# Editing a minibinder against a DUF3450 family protein

The target is a DUF3450 family protein from Cytophagales.

Target sequence: MKKLFTIALLVFSLGSLPAMAQNVGKKEARAIEKAEKQLDKEIQKEHKATTKYLANKKKLKKYNRDYTKSSRKFERQKRREVLSPRDIRSWEADLDKQAKRIEKLEDEIAAYHRQYGKSN

Starting binder: EEEEEEEEEEEAAAAIAALRSRLRKLAKKYGPLFKGEFNKFISYLMDSLDELEDEDLTPEEREEQLQEIKEEVEMLEALAKSMARQQKIARRRQ

Backbone model:
Amino acid sequence: MKKLFTIALLVFSLGSLPAMAQNVGKKEARAIEKAEKQLDKEIQKEHKATTKYLANKKKLKKYNRDYTKSSRKFERQKRREVLSPRDIRSWEADLDKQAKRIEKLEDEIAAYHRQYGKSN
Amino acid sequence: EEEEEEEEEEEAAAAIAALRSRLRKLAKKYGPLFKGEFNKFISYLMDSLDELEDEDLTPEEREEQLQEIKEEVEMLEALAKSMARQQKIARRRQ
Repeated sequence: MKKLFTIALLVFSLGSLPAMAQNVGKKEARAIEKAEKQLDKEIQKEHKATTKYLANKKKLKKYNRDYTKSSRKFERQKRREVLSPRDIRSWEADLDKQAKRIEKLEDEIAAYHRQYGKSN
Repeated sequence: EEEEEEEEEEEAAAAIAALRSRLRKLAKKYGPLFKGEFNKFISYLMDSLDELEDEDLTPEEREEQLQEIKEEVEMLEALAKSMARQQKIARRRQ
């Protein structure tokens, strides 16, 4: 009997809460709406950042492959002594440019990990 | 020694097949919803898996690349689920 009466009081009390929520709910509803908008904004920001991260990973893989192929060809042609000093300098400049582009992508990927909590 | 190498190749092949299956499911479930860029990521990851089979890689290099691909698949999966959830929520609020 005591437990059933207690449960009935809790149910009855919960039944009256909607009216109180409506009276105070104007400020609470606006606060909830503001919090939802902020959360939506942060979620969209993360979606955009994650999409860019995946795109950067794809580019990084392509650029690393291009760099490796170019570097191997360069070393092969140097061994065959078919490159002028000017050709060597030009090729080295291009490889340096490629390396800097790769470094930029690695920096952006590292920044994503710092922002969103994925260790190295 | 030959048995060890064959076991490692079979395990890698099974893991690659599992990731391909997972990517097909993602494309089927989310491809119509997100199209363009999503399908490009799926294709990129499929190509990355193909490269594991076609390249002269050490077992350690293959495992490292396979783990990286797995992580990217998991990230794409989580991203697609989150974006689909947010589209559903936005539609209901209209």

All structures and binding outcomes here come from computer prediction, and none has been measured.

## 1. Glu72 to Phe

Changing the binder's Glu72 to Phe makes predicted binding far weaker than in the reference, the best design so far and at this point the starting sequence. Glu72, in the binder's third helix, forms a salt bridge with target Lys57. The mutant cannot be placed reliably on the target, probably because a bulky, uncharged ring is a poor substitute for that pairing.

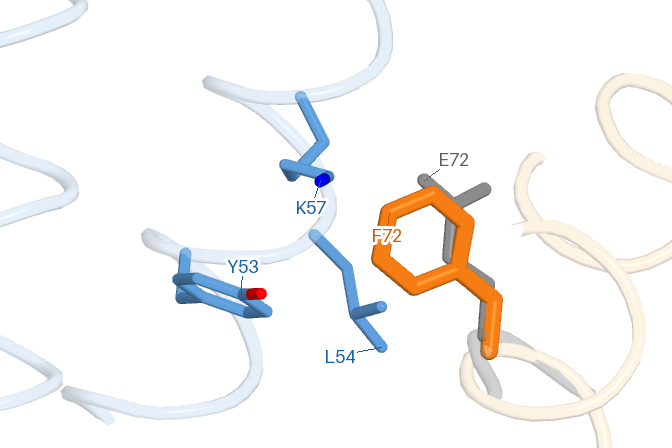
Glu72 to Phe, laid onto the reference pose near target Tyr53, Leu54 and Lys57, with the old side chain gray, the new one orange and target residues blue. Each close-up shows one of several predicted models, with close polar atoms joined by dashes; the discussion ignores those that don't recur across predictions.

## 2. Leu79 to Ile

Replacing Leu79 with Ile is predicted to be very harmful. This third-helix leucine rests against target His47 and Thr50, and the mutant has no dependable bound arrangement. Ile is the same size but branches right beside the backbone, which may spoil the fit and also suits a helix less well.

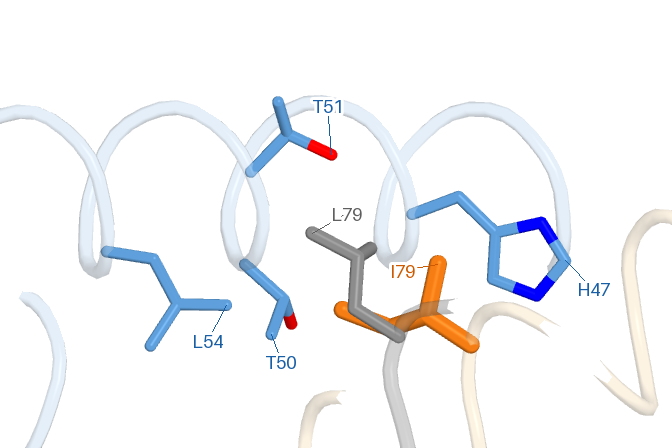
Leu79 to Ile, with target His47, Thr50, Thr51 and Leu54.

## 3. Arg93 to Phe

With Arg93 changed to Phe, the mutant is expected to be a much weaker binder. At the end of the third helix, Arg93 makes salt bridges with target Glu36 and Asp40. With Phe, the prediction settles on no convincing complex, which suggests that this acidic patch needs a positive partner.

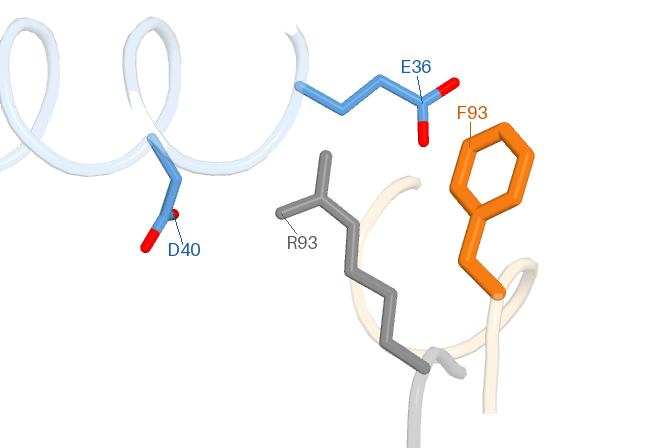
Arg93 to Phe, with target Glu36 and Asp40.

## 4. Lys40 to Glu

Predicted binding is stronger when the binder's Lys40 becomes Glu. Lys40, in the second helix, only grazes target Lys58, whereas Glu forms a salt bridge with it. The gain could come from the new attraction, from removing the repulsion between like charges, or from both. This edit is carried forward, and the mutant becomes the reference.

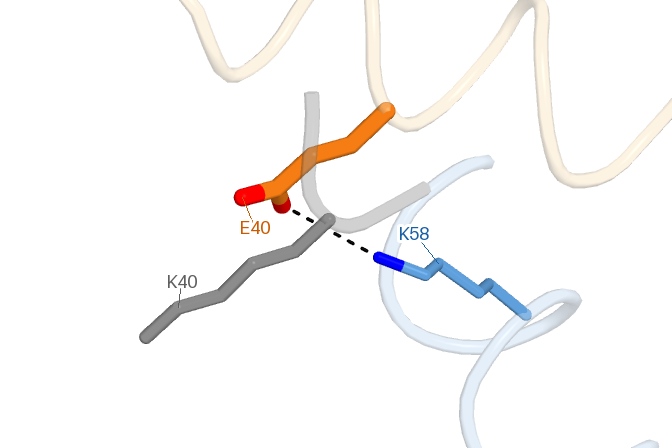
Lys40 to Glu, with target Lys58.

## 5. Glu71 to Asp

Shortening Glu71 to Asp is predicted to be harmless. Glu71, in the third helix, has no consistent partner on the target, and Asp merely brushes target Met1. The edit preserves the charge at a marginal position, so there is probably little to gain or lose. The reference stays.

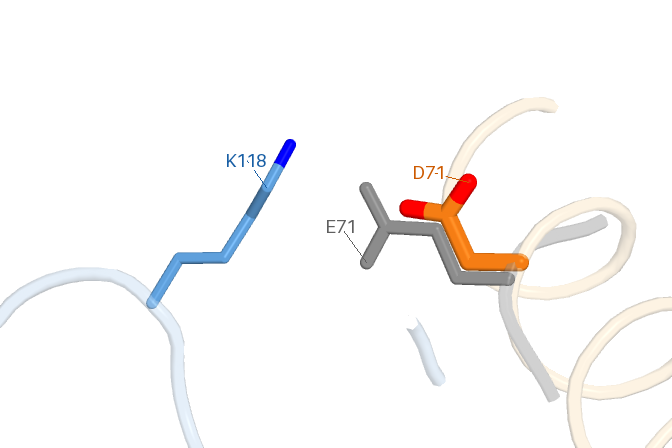
Glu71 to Asp, with target Lys118.

## 6. Glu68 to Gln

The edit Glu68 to Gln leaves predicted binding about the same and is not kept. The third-helix salt bridge from Glu68 to target Lys57 fades to a faint contact, while binder Leu76 comes to rest on target Leu54. That new contact may compensate, or Glu72 may be partner enough for Lys57.

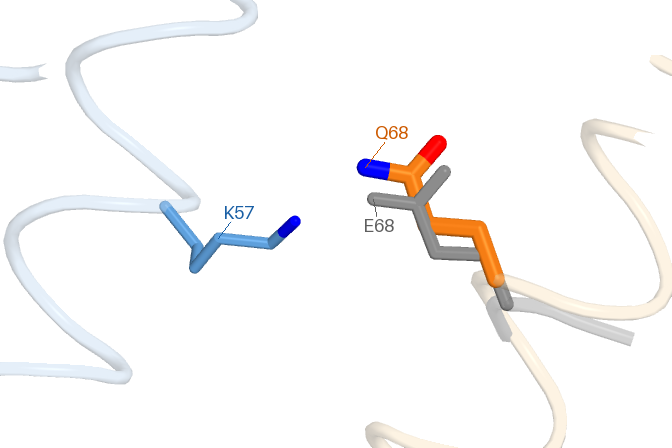
Glu68 to Gln, with target Lys57.

## 7. Ala78 to Tyr

Enlarging Ala78 to Tyr is predicted to be neutral. In this reference, the third-helix alanine makes no lasting contact with the target. Tyr lies against target Glu46 and hydrogen bonds to it, and binder Glu68 gains close contact with target Lys57. More contacts need not mean stronger predicted binding, and Ala stays.

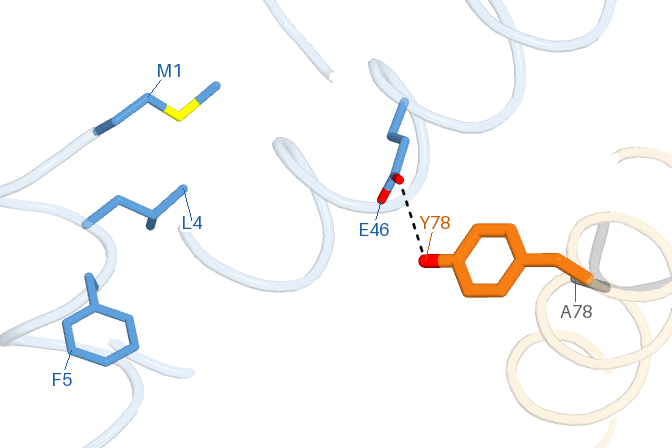
Ala78 to Tyr, with target Met1, Leu4, Phe5 and Glu46.

## 8. Gln86 to Ile

Swapping Gln86 for Ile makes predicted binding much weaker. Gln86 reaches from the third helix to target Ile43 and His47, but the mutant finds no trustworthy position on the target. Although a hydrophobic residue might seem a natural neighbor for Ile43, the site may need the reach, flexibility or polar tip of Gln.

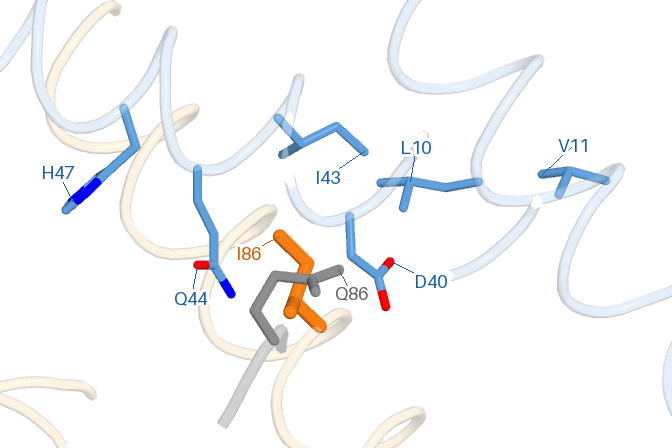
Gln86 to Ile, with target Asp40, Ile43, Gln44 and His47.

## 9. Leu79 to Val

The mutant with Leu79 changed to Val is expected to be a far weaker binder. Leucine's fit against target His47 and Thr50 again gives way to an uncertain complex. Val and Ile differ in size but both branch at the beta carbon, so this position appears to need leucine's shape as well as its hydrophobicity.

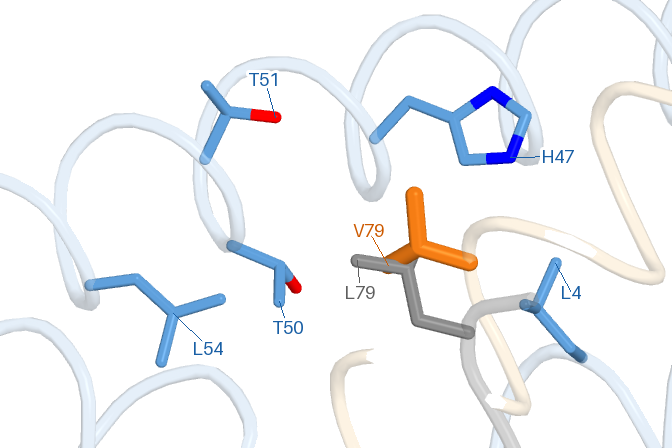
Leu79 to Val, with target Leu4, His47, Thr50, Thr51 and Leu54.

## 10. Arg85 to Tyr

Predicted binding hardly moves when Arg85 becomes Tyr. The third-helix arginine has no regular target partner, while Tyr leans on target Val11 and Phe12, and binder Leu79 picks up target Phe5. An aromatic ring suits these hydrophobic residues, so the contacts do not explain the lack of a gain. The edit is left behind.

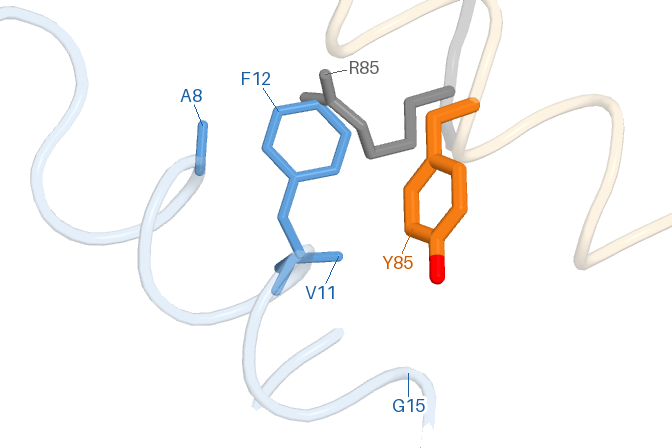
Arg85 to Tyr, with target Ala8, Val11, Phe12 and Gly15.

## 11. Met75 to Ile

Changing Met75 to Ile is predicted to be helpful. Met75, in the third helix, lies against target Tyr53 and Tyr112. Ile keeps Tyr53 and trades Tyr112 for Leu4, in a loop near the target's N terminus, while binder Leu76 gains target Leu54.

A compact, less flexible side chain may fit this hydrophobic spot better. The Leu76 contact seems an unlikely explanation on its own, since it also appears with Gln68 without a predicted gain. This mutant, carrying Glu40 and Ile75, becomes the reference.

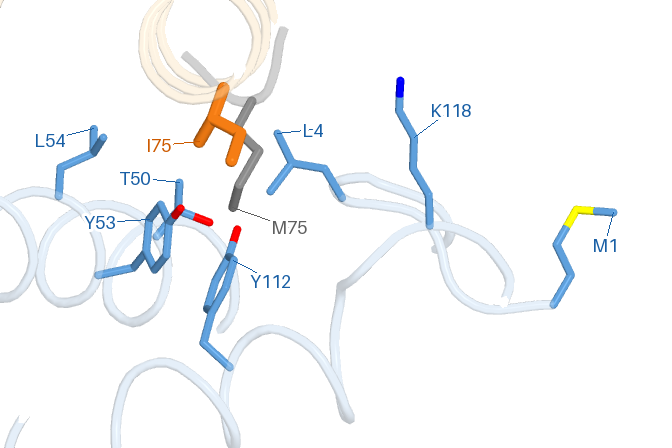
Met75 to Ile, with target Leu4, Thr50, Tyr53, Leu54 and Tyr112.

## 12. Glu4 to Ser

Replacing the binder's Glu4 with Ser has no clear effect on predicted binding. Neither residue engages the target from this place in the first helix. Elsewhere, binder Ala78 loses the contact it makes with target Phe5 in the current reference, apparently at little cost. The edit is not adopted.

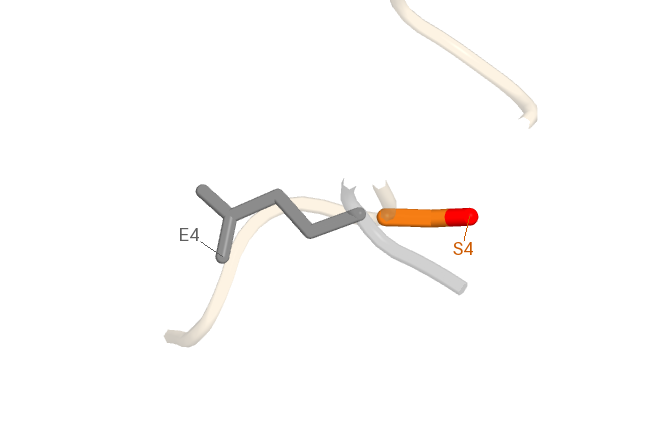
Glu4 to Ser, with no target residue close enough to be drawn.

## 13. Met83 to Lys

The Met83 to Lys mutant is expected to bind about as well as the reference. Both side chains extend from the third helix to lie along target His47. The hydrocarbon stem of Lys can probably stand in for Met despite its charged tip. Met is retained.

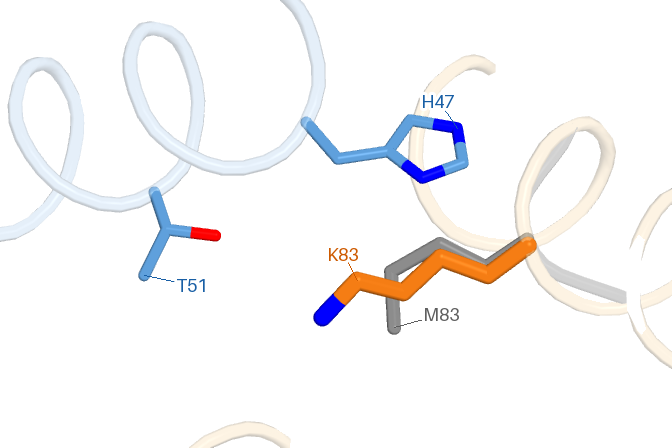
Met83 to Lys, with target His47 and Thr51.

## 14. Pro59 to Val

Turning Pro59 into Val is predicted to be harmless. The position lies at the start of the third helix, and neither residue has a persistent target contact. Losing proline's backbone constraint here seems to matter little to the interface, and the reference is unchanged.

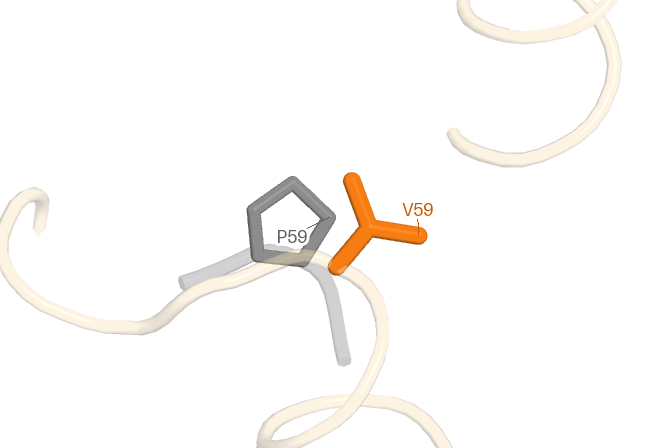
Pro59 to Val, with no target residue close enough to be drawn.

## 15. Phe41 to Ile

With Phe41 changed to Ile, predicted binding is essentially level. The second-helix ring covers target Thr51, Leu54 and Ala55, of which Ile retains only Leu54. Meanwhile binder Glu37 meets target Thr51, binder Glu72 and Ile75 reach target Leu54, and binder Ala78 loses target Phe5. The neighbors may be making up for the smaller side chain. Phe stays.

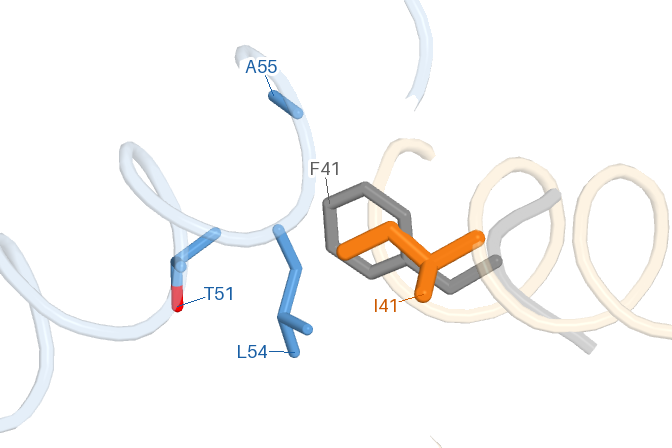
Phe41 to Ile, with target Thr51, Leu54 and Ala55.

## 16. Glu40 to Pro

Substituting Pro for the binder's Glu40 is predicted to make little difference, even though proline often disturbs a helix. In the current reference, Glu40 has only a glancing contact with target Lys58, and so does Pro. The earlier salt bridge thus looks dispensable, and the predicted gain from Lys40 to Glu may owe more to removing a positive charge. Glu40 remains.

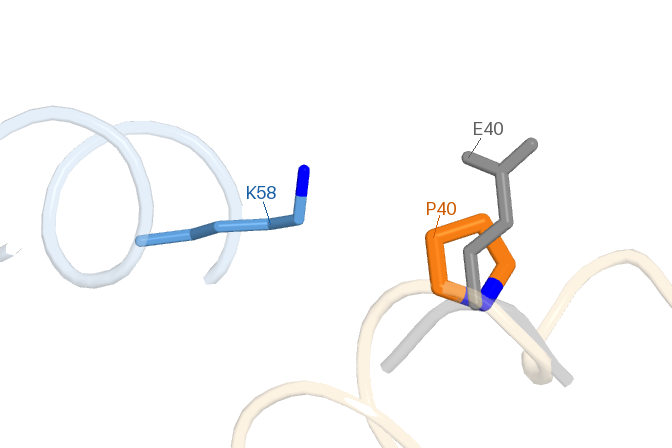
Glu40 to Pro, with target Lys58.

## 17. Ala78 to Ile

Predicted binding is weaker when Ala78 becomes Ile, and the edit is dropped. Ala78 sits against target Phe5, whereas Ile holds no stable target contact, although binder Ile75 gains target Leu54.

Losing Phe5 is unlikely to be the whole cause, because that contact also disappears in the Ser4 and Ile41 mutants. Nor is bulk an obvious cause, since Tyr is tolerated here in an earlier reference. Branching beside the helix backbone may be the problem.

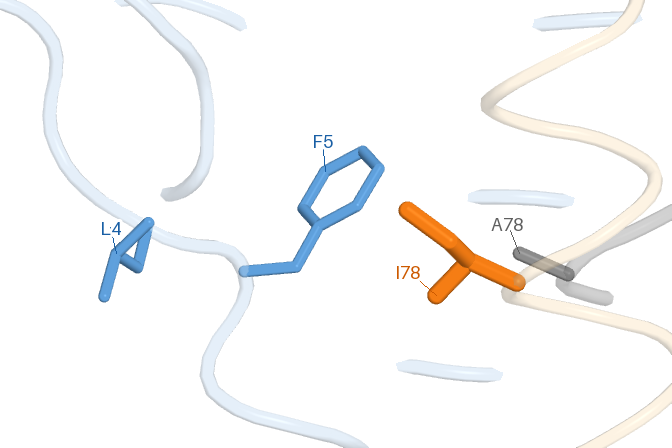
Ala78 to Ile, with target Leu4 and Phe5.

## What this target wants from a binder

The best design carries the edits Lys40 to Glu and Met75 to Ile. Its modelled interface is confident, and its predicted binding is far stronger than that of the starting binder.

Final binder: EEEEEEEEEEEAAAAIAALRSRLRKLAKKYGPLFKGEFNEFISYLMDSLDELEDEDLTPEEREEQLQEIKEEVEILEALAKSMARQQKIARRRQ

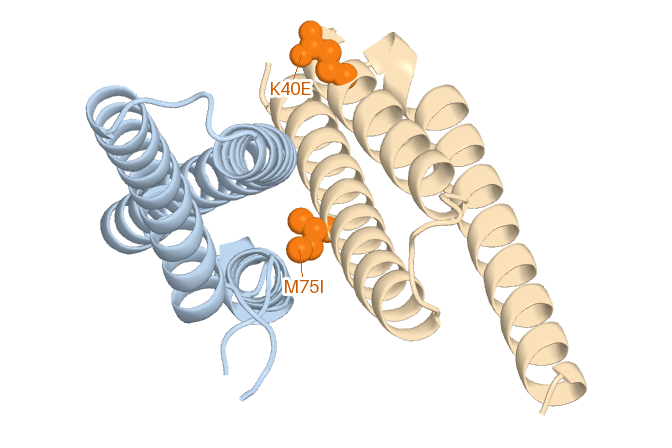
The whole final complex, with the target pale blue, the binder pale orange and the side chains that differ from the start shown as orange spheres.

The predictions favor a largely hydrophobic center on the binder's third helix. Leu79 fits against target Phe5, His47 and Thr50, and Ile75 against target Leu4 and Tyr53. Binder Leu76 meets target Leu54, and Ala78 meets target Phe5. Around target His47, the binder offers a hydrogen bond from Ser82, a long side chain at 83 (Met or Lys) and Gln86, which also touches target Ile43. On the second helix, the hydrophobic contact with target Leu54 can come from Phe or Ile at 41.

Around that center, the predictions favor complementary charge: binder Glu72 for target Lys57 and binder Arg93 for target Asp40. Binder position 40 does better with Glu than with Lys beside target Lys58, and it tolerates Pro. The second helix also sets Tyr44 against target Lys58 and Lys61, hydrogen bonds Ser48 to Lys61, and pairs Glu51 with Lys61 and Arg65, though these binder positions are untested.

The predictions argue against Phe in place of the charges at binder positions 72 and 93, against Ile or Val at 79, and against Ile at 78 or 86. Adding Tyr at 78 or 85 brings new contacts but no predicted gain. Ile is favored at 75 and disfavored only a turn away, so each side chain's shape has to suit its own position.